Researcher: The starting design is a 63-residue minibinder against the kinase binding protein CGI-121 from Candidatus Thorarchaeota.

Target: MRIEQLGVNGTDKVVGIAELRNSNNLKQKELIQLATSMSSDSLTVQLLNGLLIANEIHLLSAAQNAIRAQQGDYMVSRSLDVEIIVFASAQRQIGRALEALGVHDGLDEIALVVIGTDNSSVEHSIKDLVDTIGTETLPSFSATIERMERVKKHFQIGDKEISAISDSETLESQLDALARCIVSRVSLVAFDT

Starting design: MKKKYFNFPDEILRDLIKAYEYLKKVLRKLKKQGDDDDEEVKTLEKRFEKVKKKLRENGFDID

A model of the two together, with the target as the first chain:
């Protein structure tokens, strides 16, 4: 898991990120109910389609933008958990965002985002979710050709844009560049009308 | 119908400026490589023009 502190306008939030295998083969409804049951006023739990996540920075950007939207009263959706998916999908249509990056039946690879007020509660929540859903994948969001191609195709990001900002020709550098292309789009969701 | 996205919070306007600078840098590099006729470059140019328009609508003097 990765746990980061995100300072947003005098409110310190803690964001936890993990990749999980759905080893227990939980269905969409079970996954949604689990995330809801683990959520509270001080803890937001969201599960996403892990196959369409570029890397941890993709999710950190989505979480930071969702937190900013909540604090600034400009959320697209009604709740912070859905707002994470909206920003991670880089588009404003909630139904399309949920269809693309939400969990579904038969999903093996799950991305987890937890937003809380302290490291201990976020870490504890992630451990409980991992144990309930299956196993944690380490390293998370590995740089593979399959991930690169799925994410490129889904977000419709071209090789020329990726190459323009890539630090090297290694697959890891290319995937990191792809994630930065996505972050640019995530940042614009509030303006995209 | 016109959208009401004028007067965004300062932090969200900074994100719009960051997107402007990102696209400007990417397009400069791709045009230097002689890629002006490429469909990907044309798509990025359309995105850049949209970002510039939104900055102008929010009071920025953008060329």
């Amino acid at each position: 898991m990765r746990i980061e502190q995100l300072g947003v306008n005098g409110t310190d939030k803690v964001v936890g990120i993990a990749e999980l295998r759905n080893s227990n083969n939980l269905k969409q409804k079970e996954l949604i109910q689990l995330a809801t049951s683990m959520s509270s006023d001080s803890l937001t739990v969201q599960l996403l389609n892990g196959l369409l996540i570029a890397n941890e920075i993709h999710l950190l950007s989505a979480a930071q933008n969702a937190i900013r939207a909540q604090q600034g009263d400009y959320m697209v959706s009604r709740s912070l958990d859905v707002e994470i998916i909206v920003f991670a999908s880089a588009q404003r249509q909630i139904g399309r965002a949920l269809e693309a990056l939400g969990v579904h039946d038969g999903l093996d690879e799950i991305a987890l985002v937890v937003i809380g007020t302290d490291n201990s509660s976020v870490e504890h929540s992630i451990k409980d979710l991992v144990d309930t859903i299956g196993t944690e994948t380490l390293p998370s969001f590995s740089a593979t050709i399959e991930r690169m191609e799925r994410v490129k195709k889904h977000f419709q990001i071209g090789d020329k844009e990726i190459s323009a900002i890539s630090d090297s020709e290694t697959l890891e550098s290319q995937l990191d560049a792809l994630a930065r292309c996505i972050v640019s789009r995530v940042s614009l969701v509030a303006f995209d009308t | 119908m016109k959208k009401k996205y004028f007067n965004f919070p300062d932090e969200i306007l900074r994100d719009l400026i960051k997107a402007y600078e990102y696209l400007k840098k990417v397009l400069r590099k791709l045009k230097k490589q002689g890629d002006d006729d490429d469909e990907e470059v044309k798509t990025l140019e359309k995105r850049f023009e949209k970002v510039k328009k939104k900055l102008r609508e929010n009071g920025f003097d953008i060329d």

How does it sit?

Modeller: Its second and third helices lie along the target. Binder Phe8, Ile12 and Leu16 gather around target Phe191, while binder Tyr22 and Arg47 engage target Glu161. Binder Glu40 hydrogen-bonds to the backbone of target Lys160 and Glu161. All structures and binding outcomes here come from prediction, not measurement. Each candidate edits the binder and is compared with the template, the best design so far.

Researcher: Is binding likely to be reinforced by p.Lys3Ser/p.Tyr5Gly/p.Leu13Ile/p.Arg47Met?

Modeller: No, likely undermined. In the third helix, Met47 gives up arginine's salt bridge to target Glu161 and hydrogen bond to Ser184, packing against target Arg185 and Leu188. The other positions hardly reach the target, but the blame cannot be assigned.

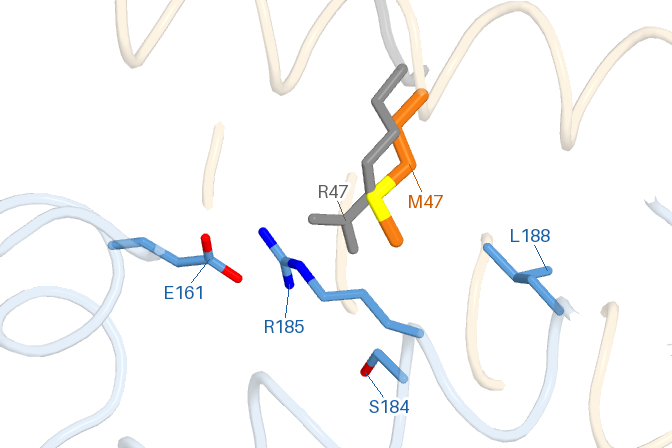
Binder p.Arg47Met by target Glu161, Ser184, Arg185 and Leu188, with the old side chain gray, the new orange and target residues blue. The close-ups each come from a single predicted structure, whose polar contacts are dashed; the description keeps to bonds found in a majority of the models.

Researcher: Would p.Pro9Trp/p.Ile12Ser/p.Leu13Ile/p.Leu44Asn help or hurt?

Modeller: Hurt, by prediction. Positions 9 and 12 both lose target Tyr74, and binder Phe8 leaves target Phe191. Asn44 hydrogen-bonds to target Glu161, but that may not repay the thinner hydrophobic cover.

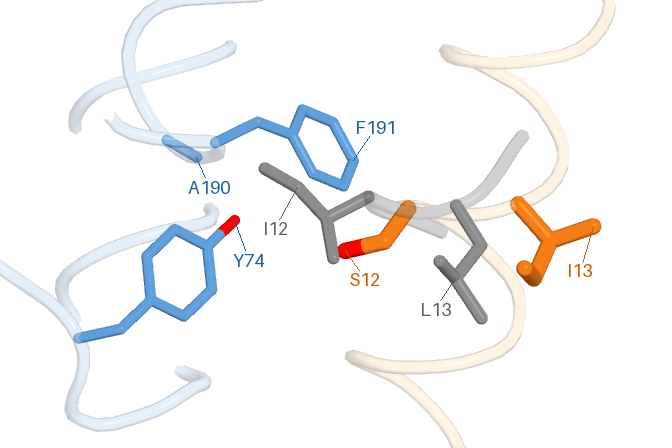
Binder p.Ile12Ser/p.Leu13Ile by target Tyr74, Ala190 and Phe191.

Researcher: Does p.Tyr5Gly/p.Asp15Ser/p.Arg47Met weaken binding?

Modeller: No, predicted binding looks about the same, so the template stays. Ser15 drops the second helix's salt bridge to target Arg68, while Met47 and binder Val51 settle against target Leu188. Nonpolar packing may offset the lost charge pairs.

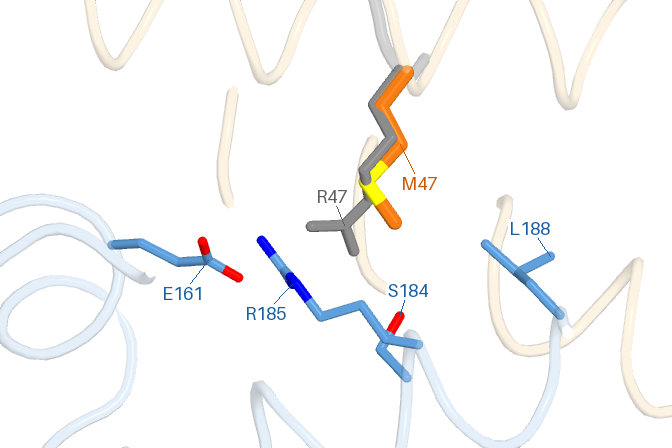
Binder p.Arg47Met by target Glu161, Ser184, Arg185 and Leu188.

Researcher: Is p.Phe8Ile/p.Tyr22Phe/p.Val51Thr likely to reinforce the interaction?

Modeller: No, it is likely undermined. Ile8 still meets target Phe191, and Thr51, like valine, only grazes target Leu188. Phe22, midway along the second helix, still rests on target Ile165 but has no hydroxyl to bond with target Glu161, a plausible cost.

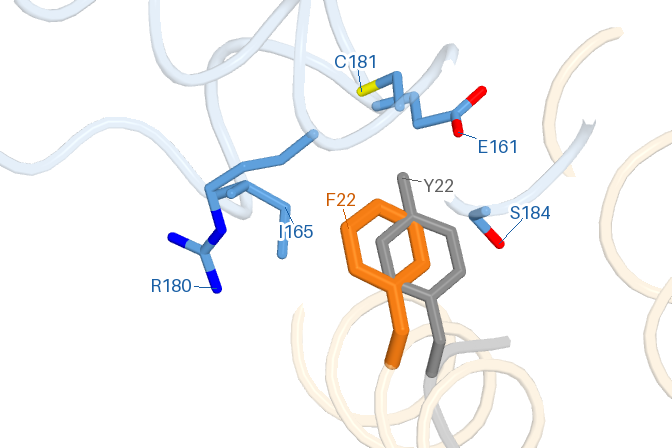
Binder p.Tyr22Phe by target Glu161, Ile165 and Cys181.

Researcher: Would p.Lys3Ala/p.Ile12Glu/p.Glu40Gln/p.Lys54Arg help or hurt?

Modeller: It is predicted to hurt badly. Glu12 puts a charge against target Tyr74 and Phe191. Gln40, in the third helix, bonds to the backbone of target Asp159 and Lys160, losing Glu161, and binder Arg47 loses its salt bridge. Either edit could be costly.

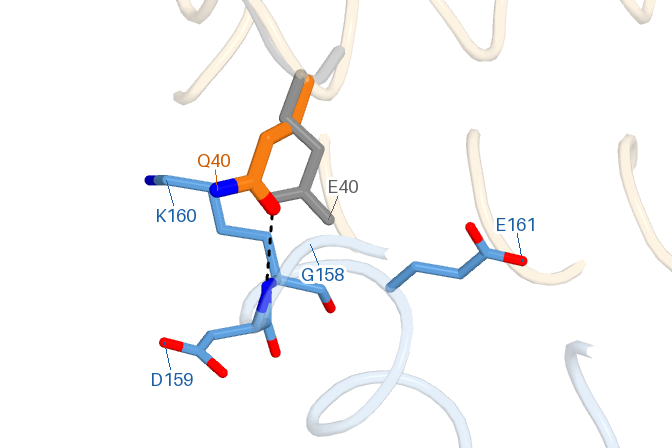
Binder p.Glu40Gln by target Gly158, Asp159, Lys160 and Glu161.

Researcher: Does p.Tyr22Trp/p.Asp35Thr/p.Glu40Gln weaken binding?

Modeller: Yes, sharply in the prediction, which finds no reliable placement for the binder. The edits enlarge the ring beside target Glu161 and remove two acids near target Lys160, including Asp35's salt bridge from the binder's loop, but there are no new contacts to interpret.

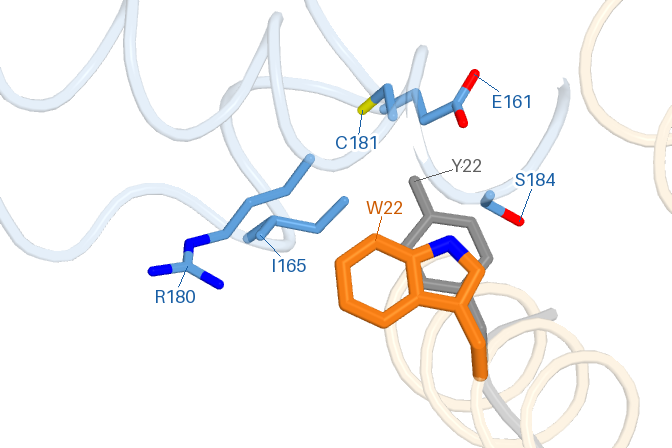
Binder p.Tyr22Trp with target Glu161, Ile165 and Cys181.

Researcher: Is the interaction likely to be reinforced by p.Tyr5Arg/p.Leu13Lys/p.Lys54Arg?

Modeller: No, likely left as is, and the template stands. Arg5 makes no lasting contact and Lys13 only brushes target Phe191. Arg54 keeps lysine's hydrogen bond to that residue's backbone and adds some packing, with no evident net gain.

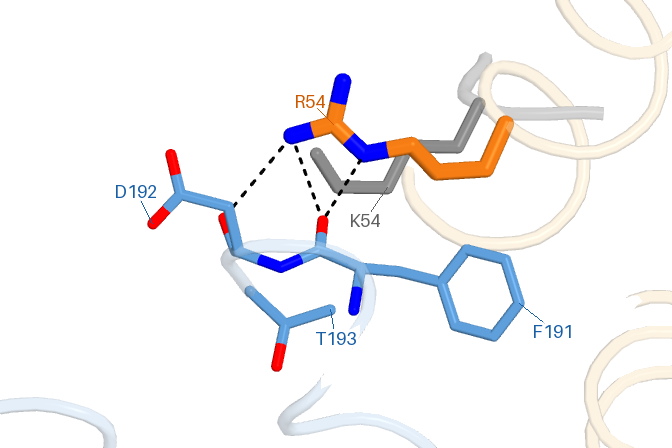
Binder p.Lys54Arg by target Phe191, Asp192 and Thr193.

Researcher: Would p.Ile12Leu/p.Lys29Gly/p.Glu40Asp/p.Lys50Arg help or hurt?

Modeller: Hurt, and heavily, the model suggests. Leu12 keeps its aromatic partners and Arg50 pairs with target Asp192. However, Gly29 lets go of target Ala164, and Asp40, one carbon shorter than glutamate, seems unable to reach the target backbone.

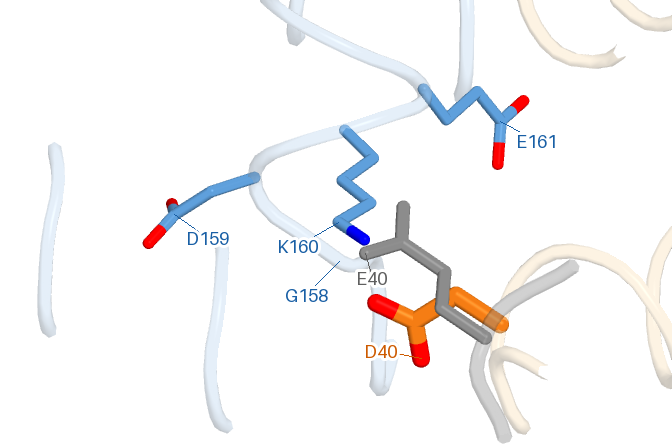
Binder p.Glu40Asp by target Gly158, Lys160 and Glu161.

Researcher: Does p.Lys3His/p.Lys29Thr/p.Glu40Thr weaken binding?

Modeller: Yes, a large loss is predicted. Thr29 still touches target Ala164 but forms no hydrogen bond, and Thr40 merely skims target Lys160 and Glu161. Both shorter side chains lose backbone bonds, which probably loosens this end of the interface.

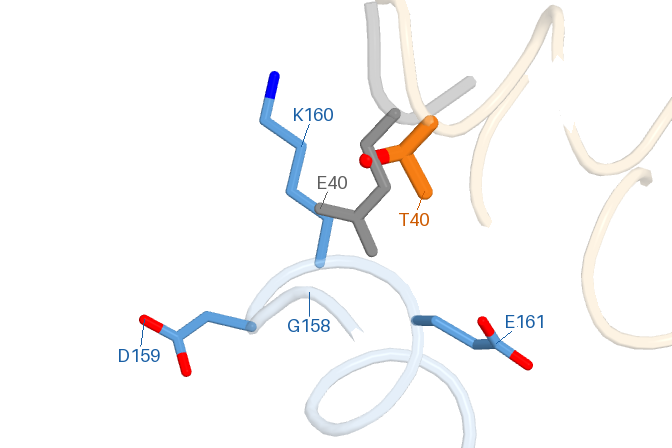
Binder p.Glu40Thr by target Gly158, Lys160 and Glu161.

Researcher: Is p.Phe8Val/p.Leu13Val/p.Leu30Lys likely to reinforce binding?

Modeller: No, likely much undermined, and the binder's position becomes uncertain. Valine would offer target Phe191 less surface than Phe8 does from its loop, and Lys30 would bring positive charge beside target Lys160. Both explanations are conjecture.

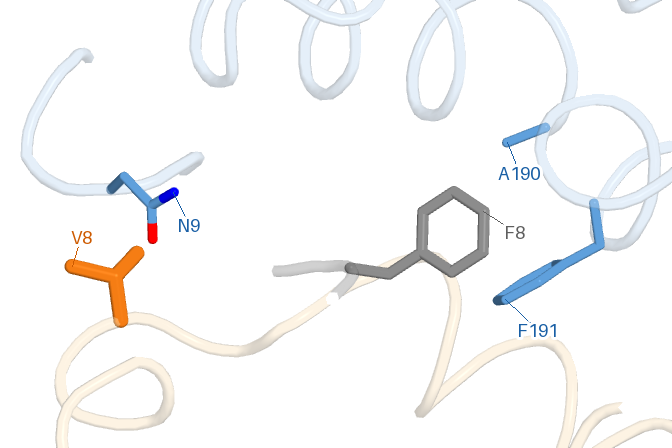
Binder p.Phe8Val, laid onto the template's pose, by target Asn9, Ala190 and Phe191.

Researcher: Would p.Phe8Tyr/p.Ile12Leu/p.Ala19Val/p.Lys50Arg help or hurt?

Modeller: Help, by prediction, and this candidate becomes the template. Tyr8 keeps a ring on target Phe191, Leu12 adds target Ala190, and Val19 presents a larger side chain to target Leu188. Arg50 bonds to the backbone of target Thr193. Fuller hydrophobic packing may outweigh binder Arg47's lost salt bridge, though no edit is isolated.

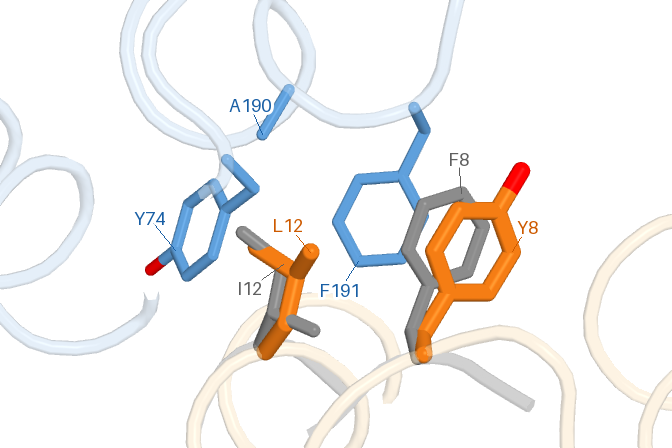
Binder p.Ile12Leu/p.Phe8Tyr by target Tyr74, Ala190 and Phe191.

Researcher: Does p.Glu11Leu/p.Lys29Gln/p.Asp35Asn weaken binding?

Modeller: Yes, it is expected to. Leu11, early in the second helix, swaps a hydrogen bond to target Asn9 for packing on target Val8. Gln29 loses the backbone bond to target Ala164, and Asn35 reduces the salt bridge with target Lys160 to a neutral hydrogen bond. Those polar losses may dominate.

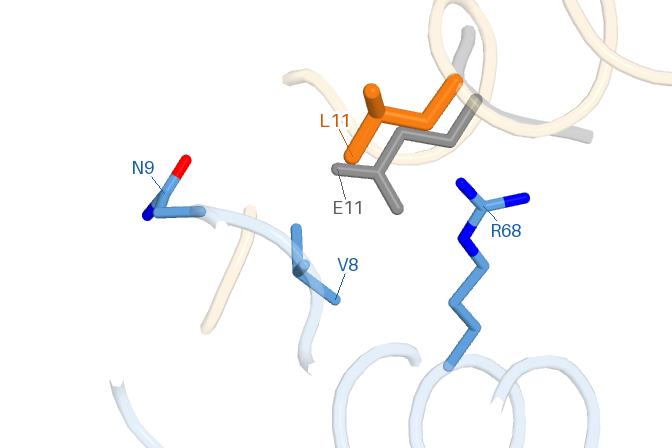
Binder p.Glu11Leu by target Val8, Asn9 and Arg68.

Researcher: Is binding likely to be reinforced by p.Leu12Tyr/p.Leu13Trp/p.Tyr22His/p.Glu40Arg?

Modeller: No, likely undermined. His22 preserves the hydrogen bond to target Glu161, but Tyr12 loses target Tyr74. Arg40 forfeits the backbone bonds and brings positive charge near target Lys160, which binder Asp38 also releases. These losses are the likelier causes.

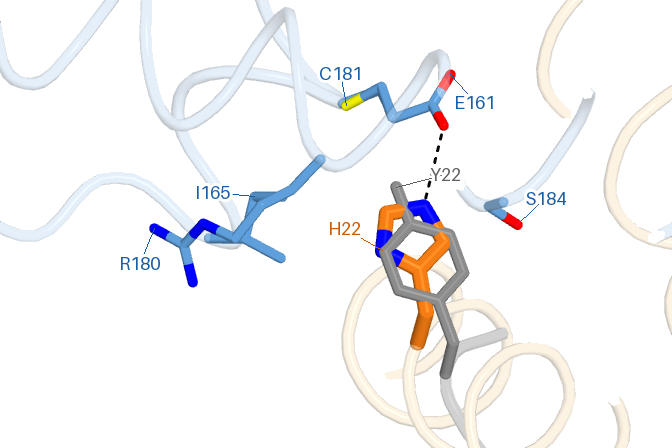
Binder p.Tyr22His by target Glu161, Ile165, Cys181 and Ser184.

Researcher: Would p.Leu13Tyr/p.Glu40Asp/p.Leu44Tyr/p.Arg47Glu help or hurt?

Modeller: It should hurt considerably, according to the model. Tyr44 gains a hydrogen bond to target Glu161, but Asp40 makes no stable contact. Glu47 loses the packing on target Arg185 and scarcely meets target Leu188, so the third helix appears poorly held.

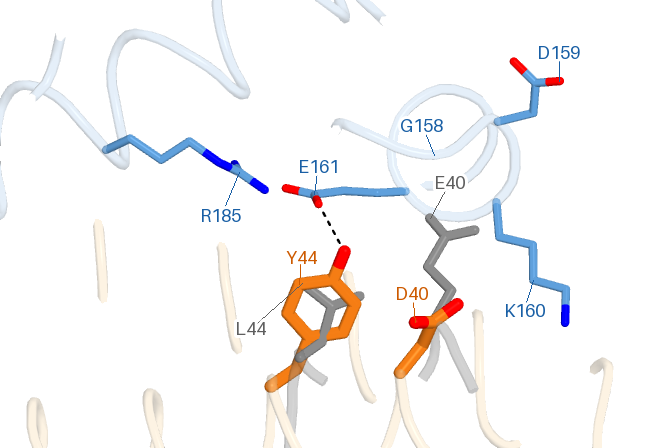
Binder p.Glu40Asp/p.Leu44Tyr by target Lys160, Glu161 and Arg185.

Researcher: Does p.Tyr22Trp/p.Leu30Phe/p.Asp38Asn weaken binding?

Modeller: Yes, predicted binding falls steeply. Trp22 packs on target Ile165 without bonding to target Glu161, and Asn38 in the loop gives up a salt bridge to target Lys160. Phe30's added contact with target Glu161 apparently cannot compensate.

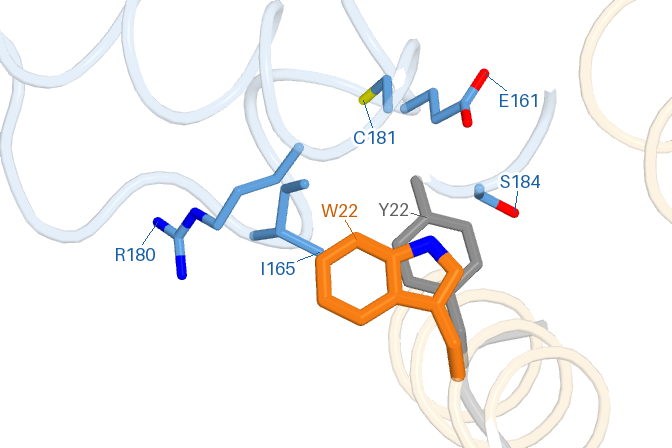
Binder p.Tyr22Trp by target Glu161, Ile165, Arg180 and Ser184.

Researcher: Is the interaction likely to be reinforced by p.Glu11Trp/p.Tyr22His/p.Arg47Met?

Modeller: Yes, likely reinforced, giving a new template. Trp11 lies against target Val8 and Arg68 and hydrogen-bonds to target Tyr74. His22 keeps the bond to target Glu161 and adds packing there and on Cys181. Met47 retains arginine's packing without placing a positive charge beside target Arg185. Any of the three may contribute.

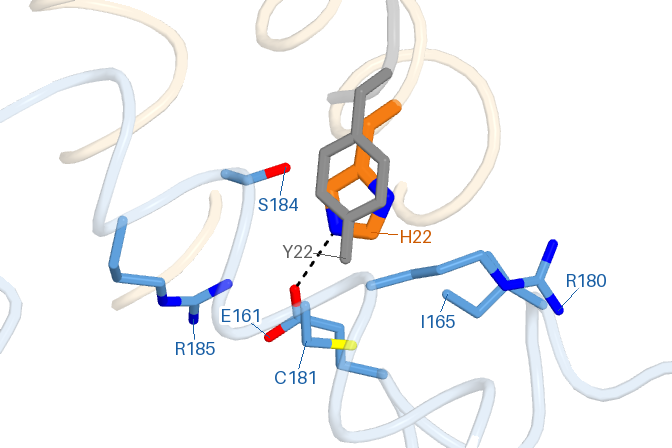
Binder p.Tyr22His by target Glu161, Ile165 and Cys181.

Researcher: Would p.Leu12Met/p.Leu16Met/p.His22Phe/p.Asp38Glu help or hurt?

Modeller: Hurt severely, in the prediction. Both methionines and Glu38 keep their predecessors' partners, though several contacts slip elsewhere. Phe22 cannot hydrogen-bond to target Glu161, which again suggests that a ring alone is insufficient here.

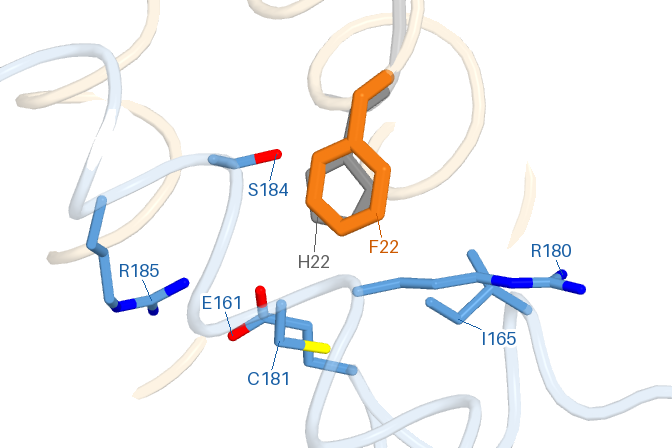
Binder p.His22Phe by target Glu161, Ile165, Arg180 and Cys181.

Researcher: Does p.Trp11Arg/p.Leu12Lys/p.Val19Ser/p.Leu44Phe weaken binding?

Modeller: Yes, drastically by prediction, with no dependable bound arrangement. Arg11 would face target Arg68, while Lys12 and Ser19 would put polar groups against target Phe191 and Leu188. That chemistry looks unfavorable, but the individual effects are unresolved.

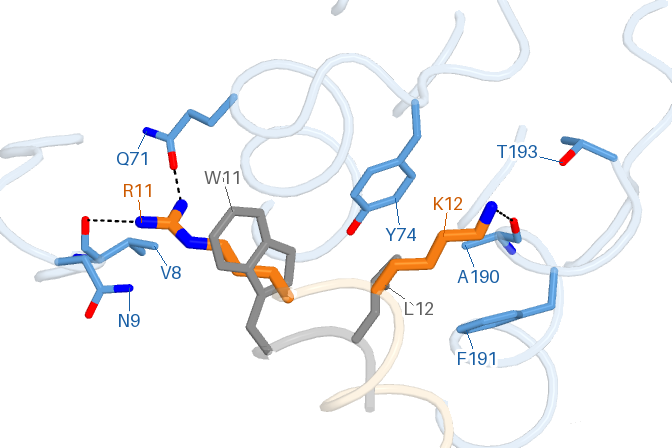
Binder p.Trp11Arg/p.Leu12Lys with target Val8, Tyr74, Ala190 and Phe191.

Researcher: Which design comes out best overall?

Modeller: The one carrying p.Phe8Tyr/p.Glu11Trp/p.Ile12Leu/p.Ala19Val/p.Tyr22His/p.Arg47Met/p.Lys50Arg. It is predicted to bind far better than the start, with a confidently modelled interface.

Final design: MKKKYFNYPDWLLRDLIKVYEHLKKVLRKLKKQGDDDDEEVKTLEKMFERVKKKLRENGFDID

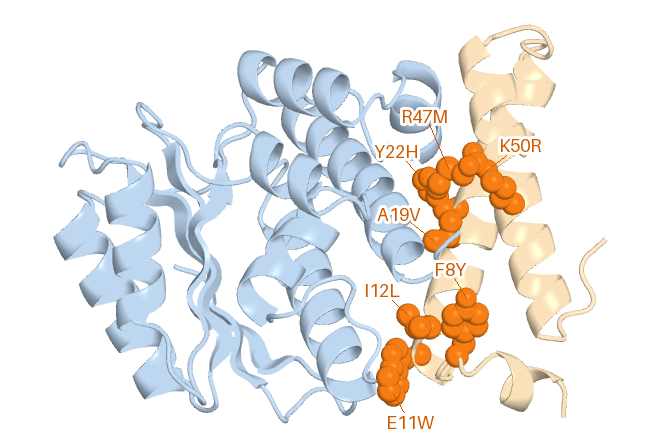
The final complex, with the target pale blue, the binder pale orange and side chains that differ from the start as orange spheres.

Researcher: What does this target want from a binder?

Modeller: The predictions favor hydrophobic cover over target Tyr74, Leu188 and Phe191: an aromatic at binder position 8, leucines at 12 and 16, and nonpolar side chains at 19, 47 and 51. Tryptophan at 11 extends that cover to target Val8 and Arg68.

At the other end, they favor precise polar contacts. Binder position 22 suits histidine or tyrosine, rings that hydrogen-bond to target Glu161. Binder Lys29 reaches the backbone of target Ala164, and binder Asp35 and Asp38 pair with target Lys160. Binder Glu40 holds the target backbone despite the nearby negative charge of Glu161, and every candidate replacing it fares worse.

Since the edits come in groups, these preferences are inferences. They argue for keeping Glu40 and avoiding polar or charged residues at 12, phenylalanine or tryptophan at 22, shorter side chains at 29, and loss of the acids around target Lys160.